# A minibinder for a lipocalin-like domain-containing protein

The target is a lipocalin-like domain-containing protein from Flammeovirgaceae.

Target sequence: MKNFIATISLLVFIYFLNGCNPQGKSGDENVQVASMSEGKDLQHVAGTWKLTKYKYGTDSIYSDWPDDLMTKIKLITDSHFTWVSYDNKNVIGSGGGTYAFDGANYTEHIHFFEDEEVDLTGTSASFQIRFDGNTLYQSGYTKEYELDPESLEYVLKDSTWLEEIWERI

Starting binder: NAEADKILRILDRLRREYAIPKRGKGKSNETKAEKIEVLFAELFPRVTALVVNDPDRSALAQSIRAEVEAA

Predicted starting complex, target first:
């Protein structure tokens, strides 16, 4: 087996941000209508979701997620979430915990995080979410950590915008 | 030994991250790849010096370097 076996190196890139910004658009889109039409299901975010497209930082268009290099899925129950990144050989990363969702604001409370270099356990990450049927659009700011080669520690350098598209599977 | 092991874990992680999209600044994988290449140039010589008298760790460092260079 590999010496640094199930490392969660991609987790460095998916770090969460505080959800201090409004949605990329006002809340006048499908999210509000879809939430109303779903009615009683408090856990419409619940399901198994696969990351399919992304637009990071100042990117102007969505790119396809490279499934041939890594698959990322997130399982969300009525009360908990967990995500896993993997390729055809290894688990690359994972994290999980509990979440809060109010129909638009989605906040993850991280209880475990598989990344020896950056430990996000005990922190929270917030995003804006909207639905279009079985498609989930996620947006918000994420924390960017960079390795300082002198100290060998990952340090917080910035907060950058992300948009992701997840599909229910 | 602890520093060498930490650098080896970092290098192997960076090797895997080379091709994967990164949340953060930058518009493309090119900027991510450039940052990772700078880290390789910094860390491979450092770990090589740390493990010069340790054949098992030297072999591991060489294996990681070979995989990086083959990509």
């Amino acid at each position: 087996m590999k010496n640094f076996i199930a490392t969660i190196s991609l987790l460095v890139f998916i770090y969460f941000l505080n959800g201090c910004n409004p949605q990329g658009k006002s809340g006048d889109e499908n999210v509000q209508v879809a939430s109303m039409s779903e009615g009683k299901d408090l856990q419409h975010v619940a399901g198994t979701w696969k990351l399919t497209k992304y637009k990071y930082g100042t990117d102007s268009i969505y790119s396809d997620w490279p499934d041939d290099l890594m698959t990322k899925i997130k399982l969300i129950t009525d009360s908990h979430f967990t995500w896993v990144s993997y390729d055809n050989k290894n688990v690359i990363g994972s994290g999980g915990g509990t979440y809060a969702f109010d129909g638009a604001n989605y906040t993850e409370h991280i209880h475990f995080f598989e990344d020896e270099e950056v430990d996000l356990t005990g922190t929270s990450a917030s995003f804006q979410i909207r639905f279009d049927g079985n498609t989930l659009y996620q947006s918000g700011y994420t924390k960017e950590y960079e390795l300082d080669p002198e100290s060998l520690e990952y340090v917080l350098k910035d907060s950058t915008w992300l948009e992701e598209i997840w599909e229910r599977i | 030994n602890a520093e060498a092991d930490k650098i080896l874990r970092i290098l192997d992680r960076l090797r895997r991250e080379y091709a994967i999209p990164k949340r953060g600044k930058g518009k493309s994988n090119e900027t991510k790849a450039e940052k990772i290449e700078v880290l390789f140039a910094e860390l491979f010589p450092r770990v090589t010096a740390l493990v010069v008298n340790d054949p098992d760790r030297s072999a591991l460092a060489q294996s990681i370097r070979a995989e990086v260079e083959a990509a």

Every structure and binding effect described here is a computer prediction, not a measurement.

## Helices 1 and 2 beside target Glu117 and Pro149

What happens on changing binder asparagine 29 to aspartate, lysine 32 to arginine and glutamate 42 to arginine? The variant outperforms the starting design in silico and becomes the baseline, the design on which further replacements are made. Arg42 still rests against target Pro149 and adds a salt bridge to target Glu150, while positions 29 and 32 make no lasting contact before or after. The charge pairing may help, but the binder also shifts, and no replacement is tested alone.

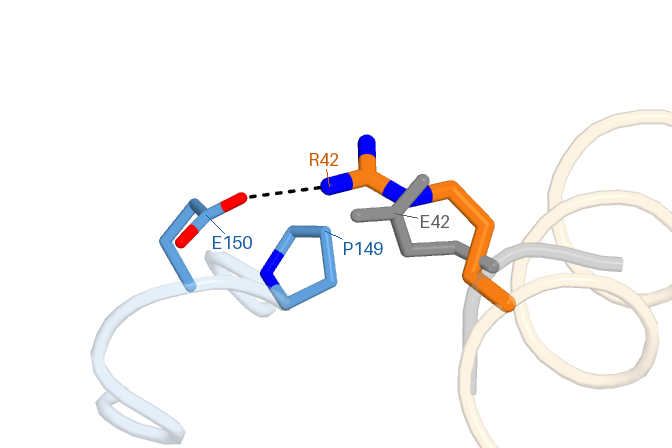
Glutamate 42 to arginine, with the old side chain in gray, the new one in orange, and target Pro149 and Glu150 in blue. Here and below, any dashes link polar atoms that lie close in one sampled model; some don't hold up in repeat predictions, and the text doesn't count them.

What about changing binder glutamate 17 to serine, lysine 22 to methionine and arginine 46 to tyrosine? This step underperforms by a wide margin in silico, so the baseline stays. The variant cannot be placed reliably on the target. Lys22 had paired with target Glu117, and Arg46 had hydrogen-bonded to the backbone of target Pro149 and Glu150. Losing these may outweigh removing the binder's negative charge near target Glu117.

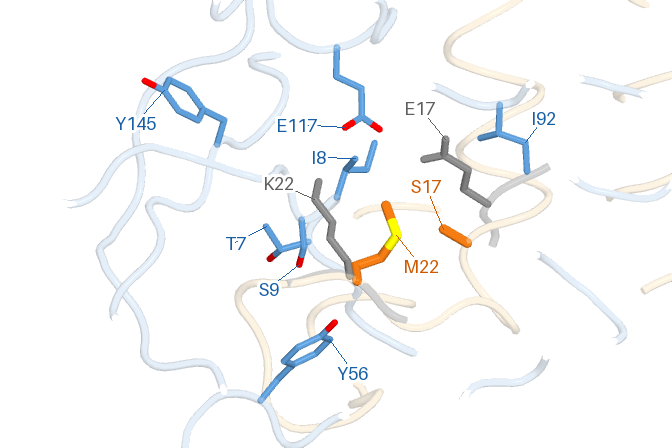
Lysine 22 to methionine and glutamate 17 to serine, with target residues including Tyr56, Ile92 and Glu117.

How does the binder fare with glutamate 3 to valine, lysine 22 to tyrosine and serine 28 to alanine? It greatly underperforms in silico and is dropped. Its placement is uncertain, but tyrosine cannot keep the salt bridge to target Glu117, and alanine lacks the hydroxyl that bonded to target Thr58 and Asp59. Glu3 had only grazed target Leu152.

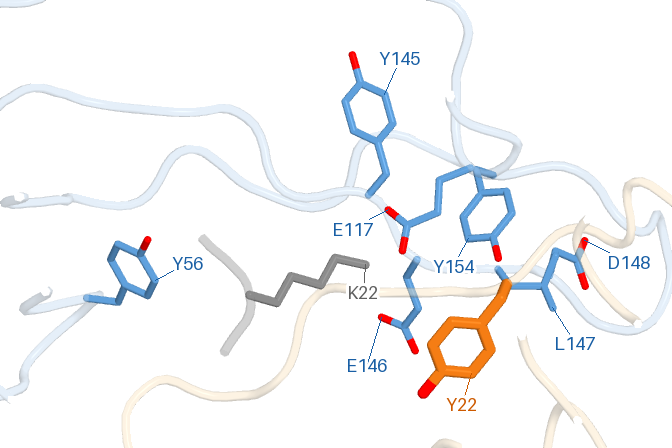
Lysine 22 to tyrosine, overlaid on the baseline pose near target Tyr56, Glu117 and Tyr154.

What follows from changing binder serine 28 to methionine and arginine 42 to glutamine? In silico the pair outperforms the baseline, and both replacements are carried forward. Met28 gives up the hydrogen bonds to target Thr58 and Asp59. Gln42 stays against target Pro149, but target Glu150 loses both its salt bridge and its backbone bond to binder Arg46. These losses do not explain the gain, though they suggest that those bonds are dispensable.

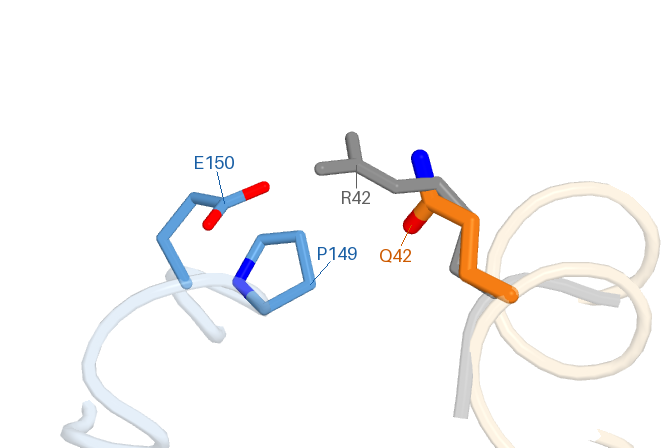
Arginine 42 to glutamine, beside target Pro149 and Glu150.

## The end of helix 1, the loop and helix 2

What is the effect of changing binder arginine 16 to serine, lysine 22 to tryptophan and glycine 24 to alanine? The result underperforms heavily in silico and is set aside. The binder adopts a different pose, with Trp22 against target Pro66 and Met70, whereas lysine had paired with target Glu117. Position 16 leaves target Ile92, and position 24 loses its faint contacts. The new hydrophobic contact apparently fails to compensate.

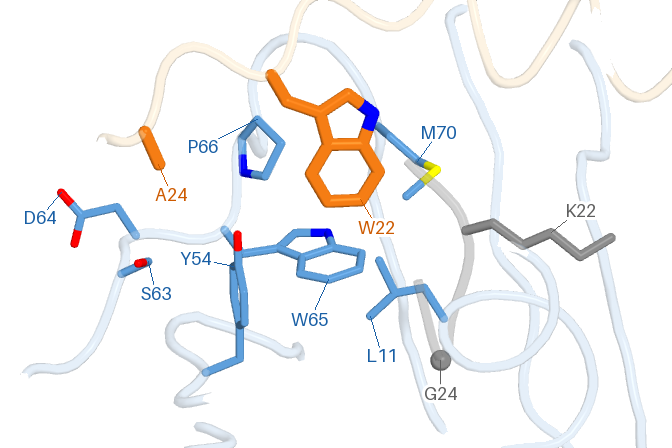
Lysine 22 to tryptophan and glycine 24 to alanine, with the old binder overlaid on the new pose near target Trp65, Pro66 and Met70.

And if the binder takes arginine 9 to methionine, arginine 23 to asparagine and leucine 43 to glutamine? The baseline far outperforms this variant in silico and is retained. No dependable pose emerges. Arg23 had lain against target Tyr56 and Leu162 and formed a salt bridge with Glu164, a combination that short, neutral asparagine probably cannot supply. Arg9 had touched target Glu116, while Leu43 made only light contacts.

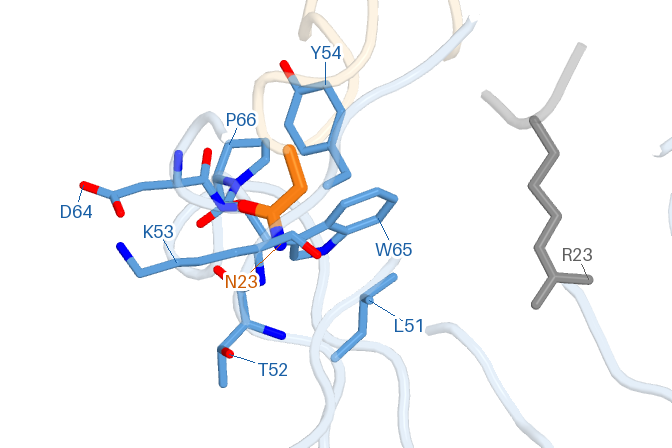
Arginine 23 to asparagine, overlaid on the baseline pose near target Tyr54, Trp65 and Pro66.

What comes of changing binder alanine 19 to glutamate, lysine 27 to tyrosine and leucine 60 to valine? This combination underperforms severely in silico and is discarded. With its placement unresolved, the cause is unclear. Glutamate may be unwelcome beside nonpolar target Pro66 and Leu69, and Lys27 had hydrogen-bonded to target Ser63. Leu60, on helix 3, had no stable contact.

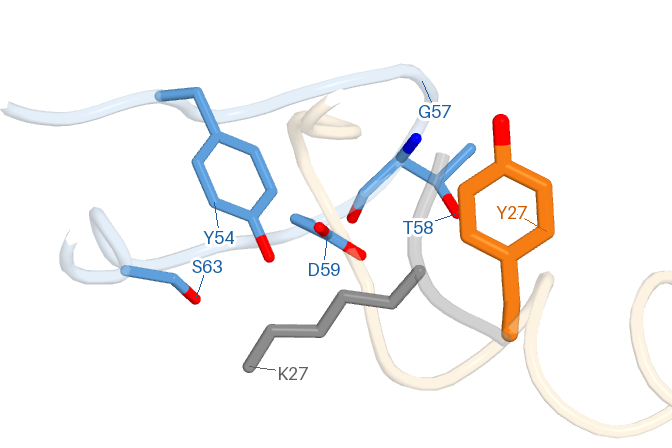
Lysine 27 to tyrosine, overlaid on the baseline pose near target Asp59 and Ser63.

How does the binder respond to glutamate 17 to arginine, alanine 19 to valine and leucine 60 to arginine? It underperforms in silico, leaving the baseline in place. The contacts look mostly favorable: Arg17 turns a like-charge encounter with target Glu117 into a salt bridge, Val19 meets target Leu69, and binder Lys25 pairs with target Glu144. Arg60 stays out of the interface. Binder Lys22 does lose its close fit against target Glu117, so the two basic residues may compete for one partner.

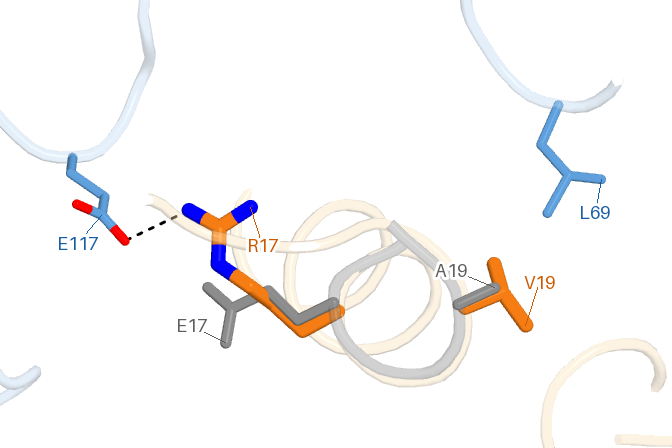
Alanine 19 to valine and glutamate 17 to arginine, with target Leu69 and Glu117.

What if the step changes binder glutamate 3 to aspartate, leucine 39 to valine and glutamine 42 to serine? The variant underperforms in silico and is not kept. Val39 still reaches target Leu147 and Pro149, but Ser42 only brushes that proline, and Asp3 loses a faint contact with target Leu152. Binder Arg13 also stops resting against target Tyr154. The shorter side chains probably fill the interface less snugly.

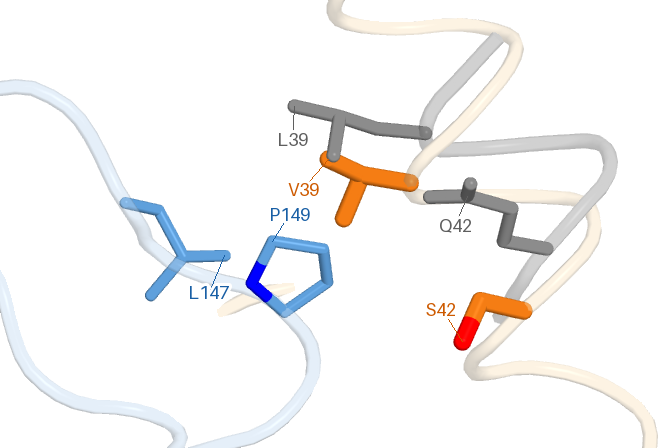
Leucine 39 to valine and glutamine 42 to serine, with target Leu147 and Pro149.

Where does changing binder lysine 27 to proline, threonine 31 to isoleucine and leucine 60 to arginine lead? The design roughly matches the baseline in silico and is not adopted. Position 27 trades its hydrogen bond to target Ser63 for a light touch on Asp59, while positions 31 and 60 remain unengaged. As the pose shifts, binder Arg13 moves its salt bridge from target Glu116 to Asp115 and loses its bond to target Tyr154, while binder Ile20 gains target Tyr54 and Pro66. Gains and losses may cancel.

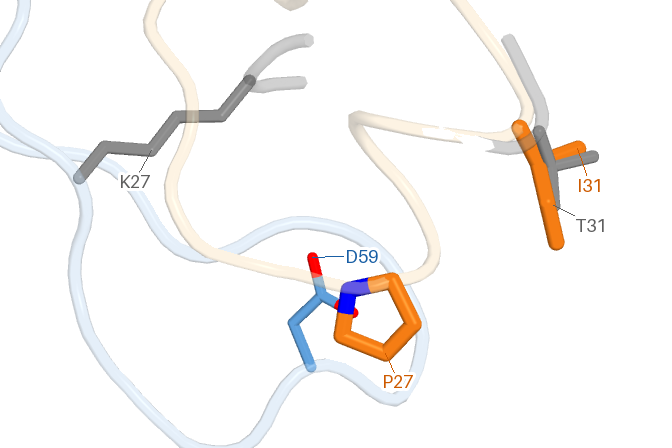
Lysine 27 to proline and threonine 31 to isoleucine, with the old binder overlaid on the new pose near target Asp59.

What results from changing binder arginine 23 to tyrosine, glycine 24 to tyrosine and glutamine 42 to tryptophan? In silico this step underperforms sharply, and the baseline holds. The variant has no trustworthy pose. Tyrosine cannot replace the salt bridge to target Glu164, and large rings may crowd the binder's loop or target Pro149.

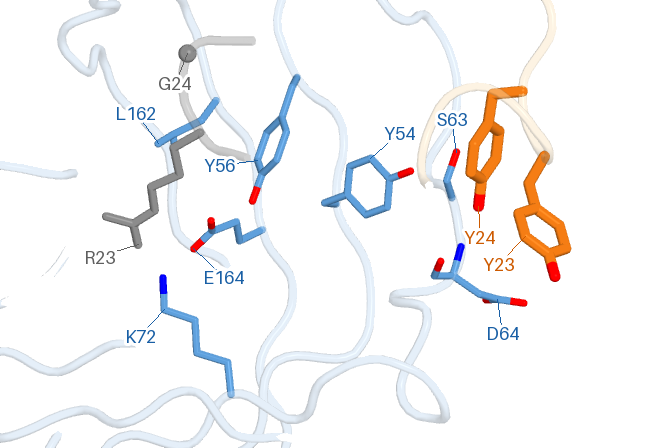
Arginine 23 to tyrosine and glycine 24 to tyrosine, overlaid on the baseline pose near target Tyr56, Leu162 and Glu164.

How about changing binder arginine 16 to valine, proline 21 to glutamate and arginine 23 to asparagine? The design greatly underperforms in silico and is left behind. In a shifted pose, position 21 loses target Tyr54, Tyr56, Trp65 and Pro66, a ring-rich patch probably ill suited to a carboxylate. Asn23 merely skims target Leu69, giving up the arginine's contacts, and position 16 moves from target Ile92 to Met70.

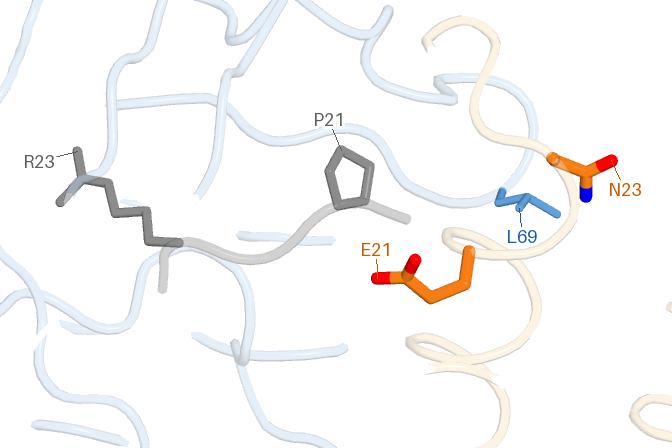
Arginine 23 to asparagine and proline 21 to glutamate, with the old binder overlaid on the new pose near target Leu69.

What does changing binder lysine 27 to arginine and methionine 28 to serine do? The pair underperforms in silico, so neither is kept. Arg27 loses the bond to target Ser63, and the restored serine does not recover its earlier hydrogen bonds. Packing is also lost between binder Pro21 and target Tyr56, and between binder Lys22 and target Glu117. A new salt bridge from binder Lys35 to target Glu146 seems insufficient to offset this.

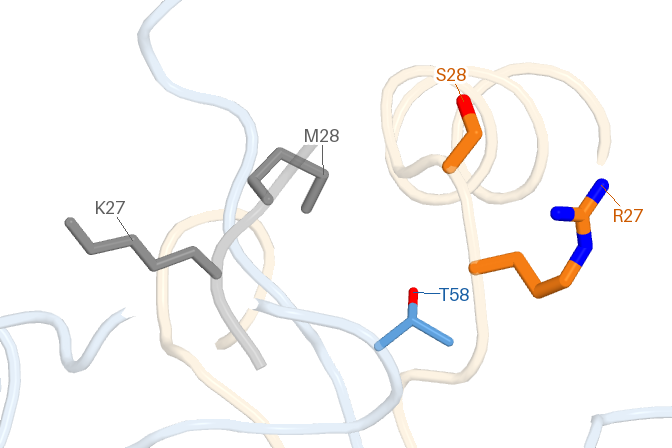
Lysine 27 to arginine and methionine 28 to serine, with the old binder overlaid on the new pose near target Thr58.

## Helix 1 beside target Leu152 and Glu153

What happens with binder lysine 6 to leucine, proline 21 to histidine and leucine 39 to valine? The baseline outperforms this design by far in silico and stays. The variant's position is unresolved. Lys6 had rested on target Leu152, bonded to its backbone and paired with target Glu153, and leucine could supply only the nonpolar part. The other replacements may also disturb packing at the target's aromatic patch and Leu147.

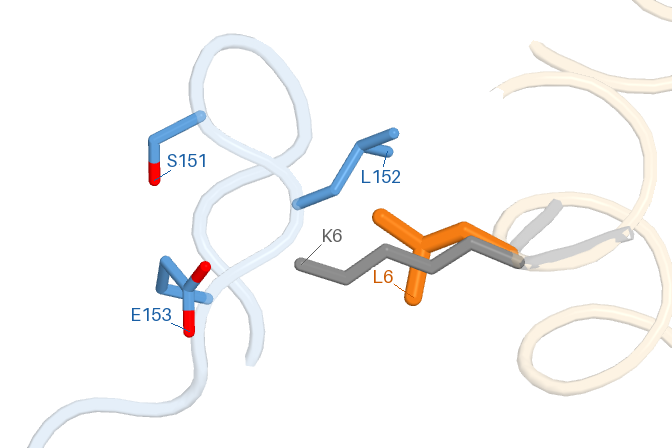
Lysine 6 to leucine, overlaid on the baseline pose near target Leu152 and Glu153.

And with binder lysine 6 to glutamate and lysine 35 to glutamate? These replacements underperform heavily in silico and are dropped. No reliable complex is predicted. Glu35 might relieve repulsion from target Lys157, but Glu6 would put a negative charge beside target Glu153 and could not donate the backbone hydrogen bond.

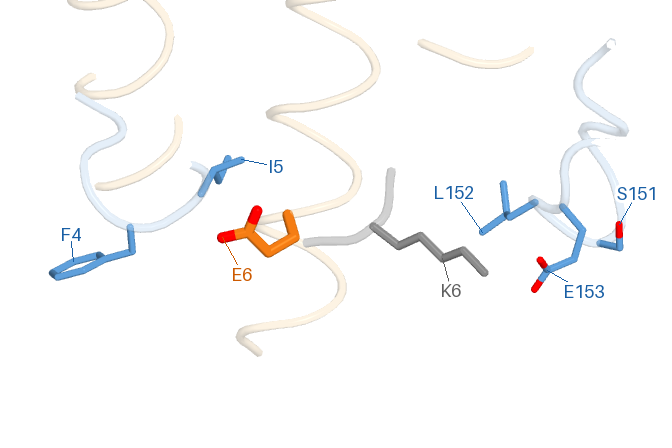
Lysine 6 to glutamate, overlaid on the baseline pose near target Ser151, Leu152 and Glu153.

## The target's acidic loop and aromatic patch

How does changing binder glutamate 3 to aspartate, arginine 9 to glutamine and lysine 22 to glutamate turn out? It underperforms severely in silico, and the baseline is unchanged. Although the variant cannot be positioned with confidence, charge offers a plausible reason: a positive group disappears beside target Glu116, and a negative one would face target Glu117.

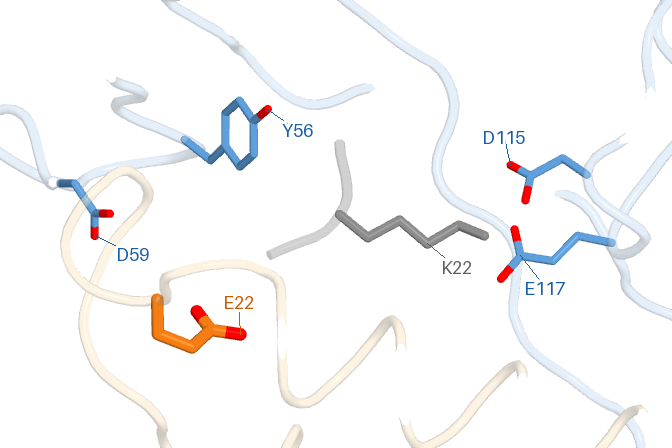
Lysine 22 to glutamate, overlaid on the baseline pose near target Asp115 and Glu117.

What if the binder takes arginine 13 to lysine, lysine 22 to serine and leucine 39 to glycine? In silico it underperforms by a large margin and is discarded. Its pose is uncertain. Arg13 had hydrogen-bonded to target Tyr154 and engaged both backbone and side chain of target Glu116, a network that lysine may not reproduce. Serine lacks the charge to pair with target Glu117, and glycine has no side chain to cover target Leu147 and Pro149.

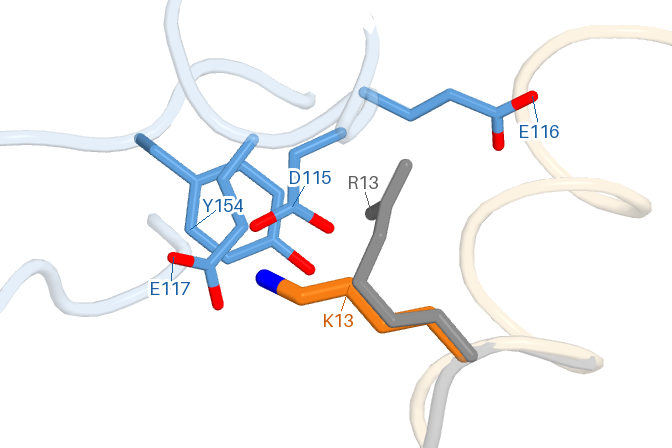
Arginine 13 to lysine, overlaid on the baseline pose near target Glu116, Glu117 and Tyr154.

What is the result of changing binder glutamate 3 to methionine, arginine 9 to valine and arginine 23 to glutamate? This step greatly underperforms in silico and is not adopted. The binder shifts and Met3 settles against target Leu152, but positions 9 and 23 lose their contacts. Binder Arg13 also leaves target Tyr154, and binder Ile20 leaves target Met70. Removing positive charge from this acidic site may be the main cost.

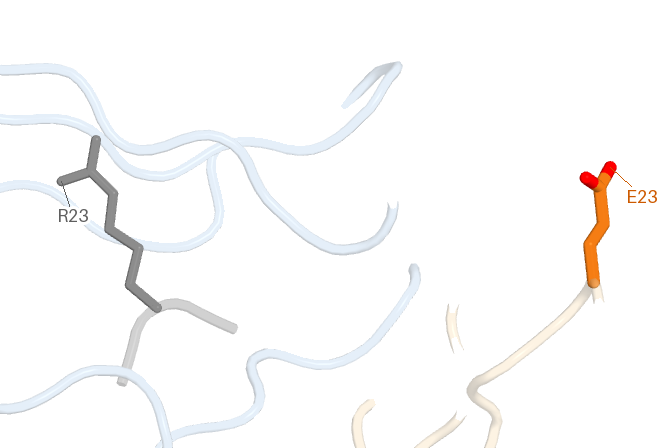
Arginine 23 to glutamate, with the old binder overlaid on the new pose and no target residue near enough to draw.

What follows from changing binder proline 21 to alanine, lysine 27 to leucine and leucine 60 to arginine? The variant outperforms the baseline in silico and takes its place. Ala21 leaves the aromatic patch, and position 27 exchanges its bond to target Ser63 for one from its own backbone to target Asp59. Arg60 remains unengaged. As the pose shifts, binder Arg13 pairs with target Asp115, giving up target Tyr154 and its packing against Glu116, while binder Ile20 and Arg23 gain target Pro66. The benefit may come from this repositioning, and no single replacement can be credited.

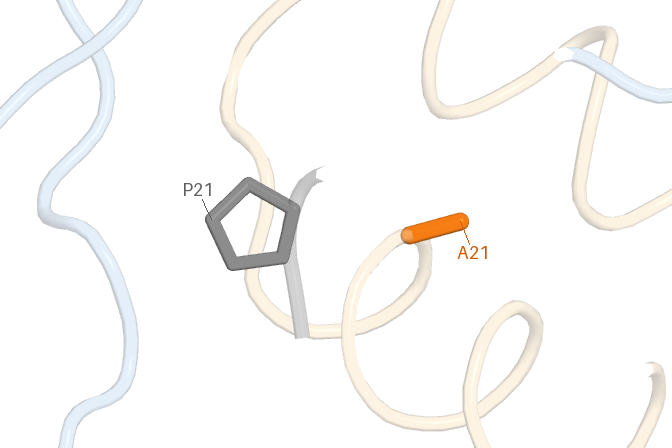
Proline 21 to alanine, with the old binder overlaid on the new pose and no target residue near enough to draw.

## The whole interface

This last baseline is the best design, and it far outperforms the start in silico, with a confidently predicted interface. It carries Ala21, Leu27, Met28, Asp29, Arg32, Gln42 and Arg60.

Final binder: NAEADKILRILDRLRREYAIAKRGKGLMDETRAEKIEVLFAQLFPRVTALVVNDPDRSARAQSIRAEVEAA

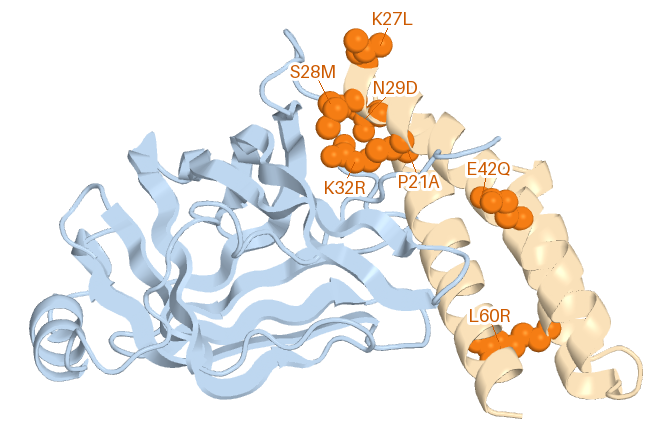
The final complex, with the target in pale blue, the binder in pale orange and side chains that differ from the start as orange spheres.

The predictions favor substantial nonpolar side chains over the target's hydrophobic patches. Binder Ile7 and Ile10 cover target Leu152, binder Leu39 covers target Leu147 and Pro149, and binder Ile20 sits against target Trp65 and Pro66. In the final pose, the start of helix 2 also meets the target's tyrosines: binder Met28 lies against Tyr56, Asp29 hydrogen-bonds to target Tyr54, and Arg32 engages target Tyr56 and Glu144.

Around these patches, they favor long, positive side chains facing the target's acids. Binder Lys6 pairs with target Glu153, Arg13 with target Asp115, and Arg23 with target Asp68 (earlier Glu164), while binder Arg46 bonds to the backbone of target Pro149. Binder Lys22 is not among the final contacts, but every variant replacing it underperforms greatly in silico.

The predictions disfavor acidic or neutral replacements at binder positions 6, 22 and 23, and a smaller side chain at 39, while a salt bridge at 42 appears optional. Because the replacements always come in groups and the pose can move, each of these preferences remains an inference.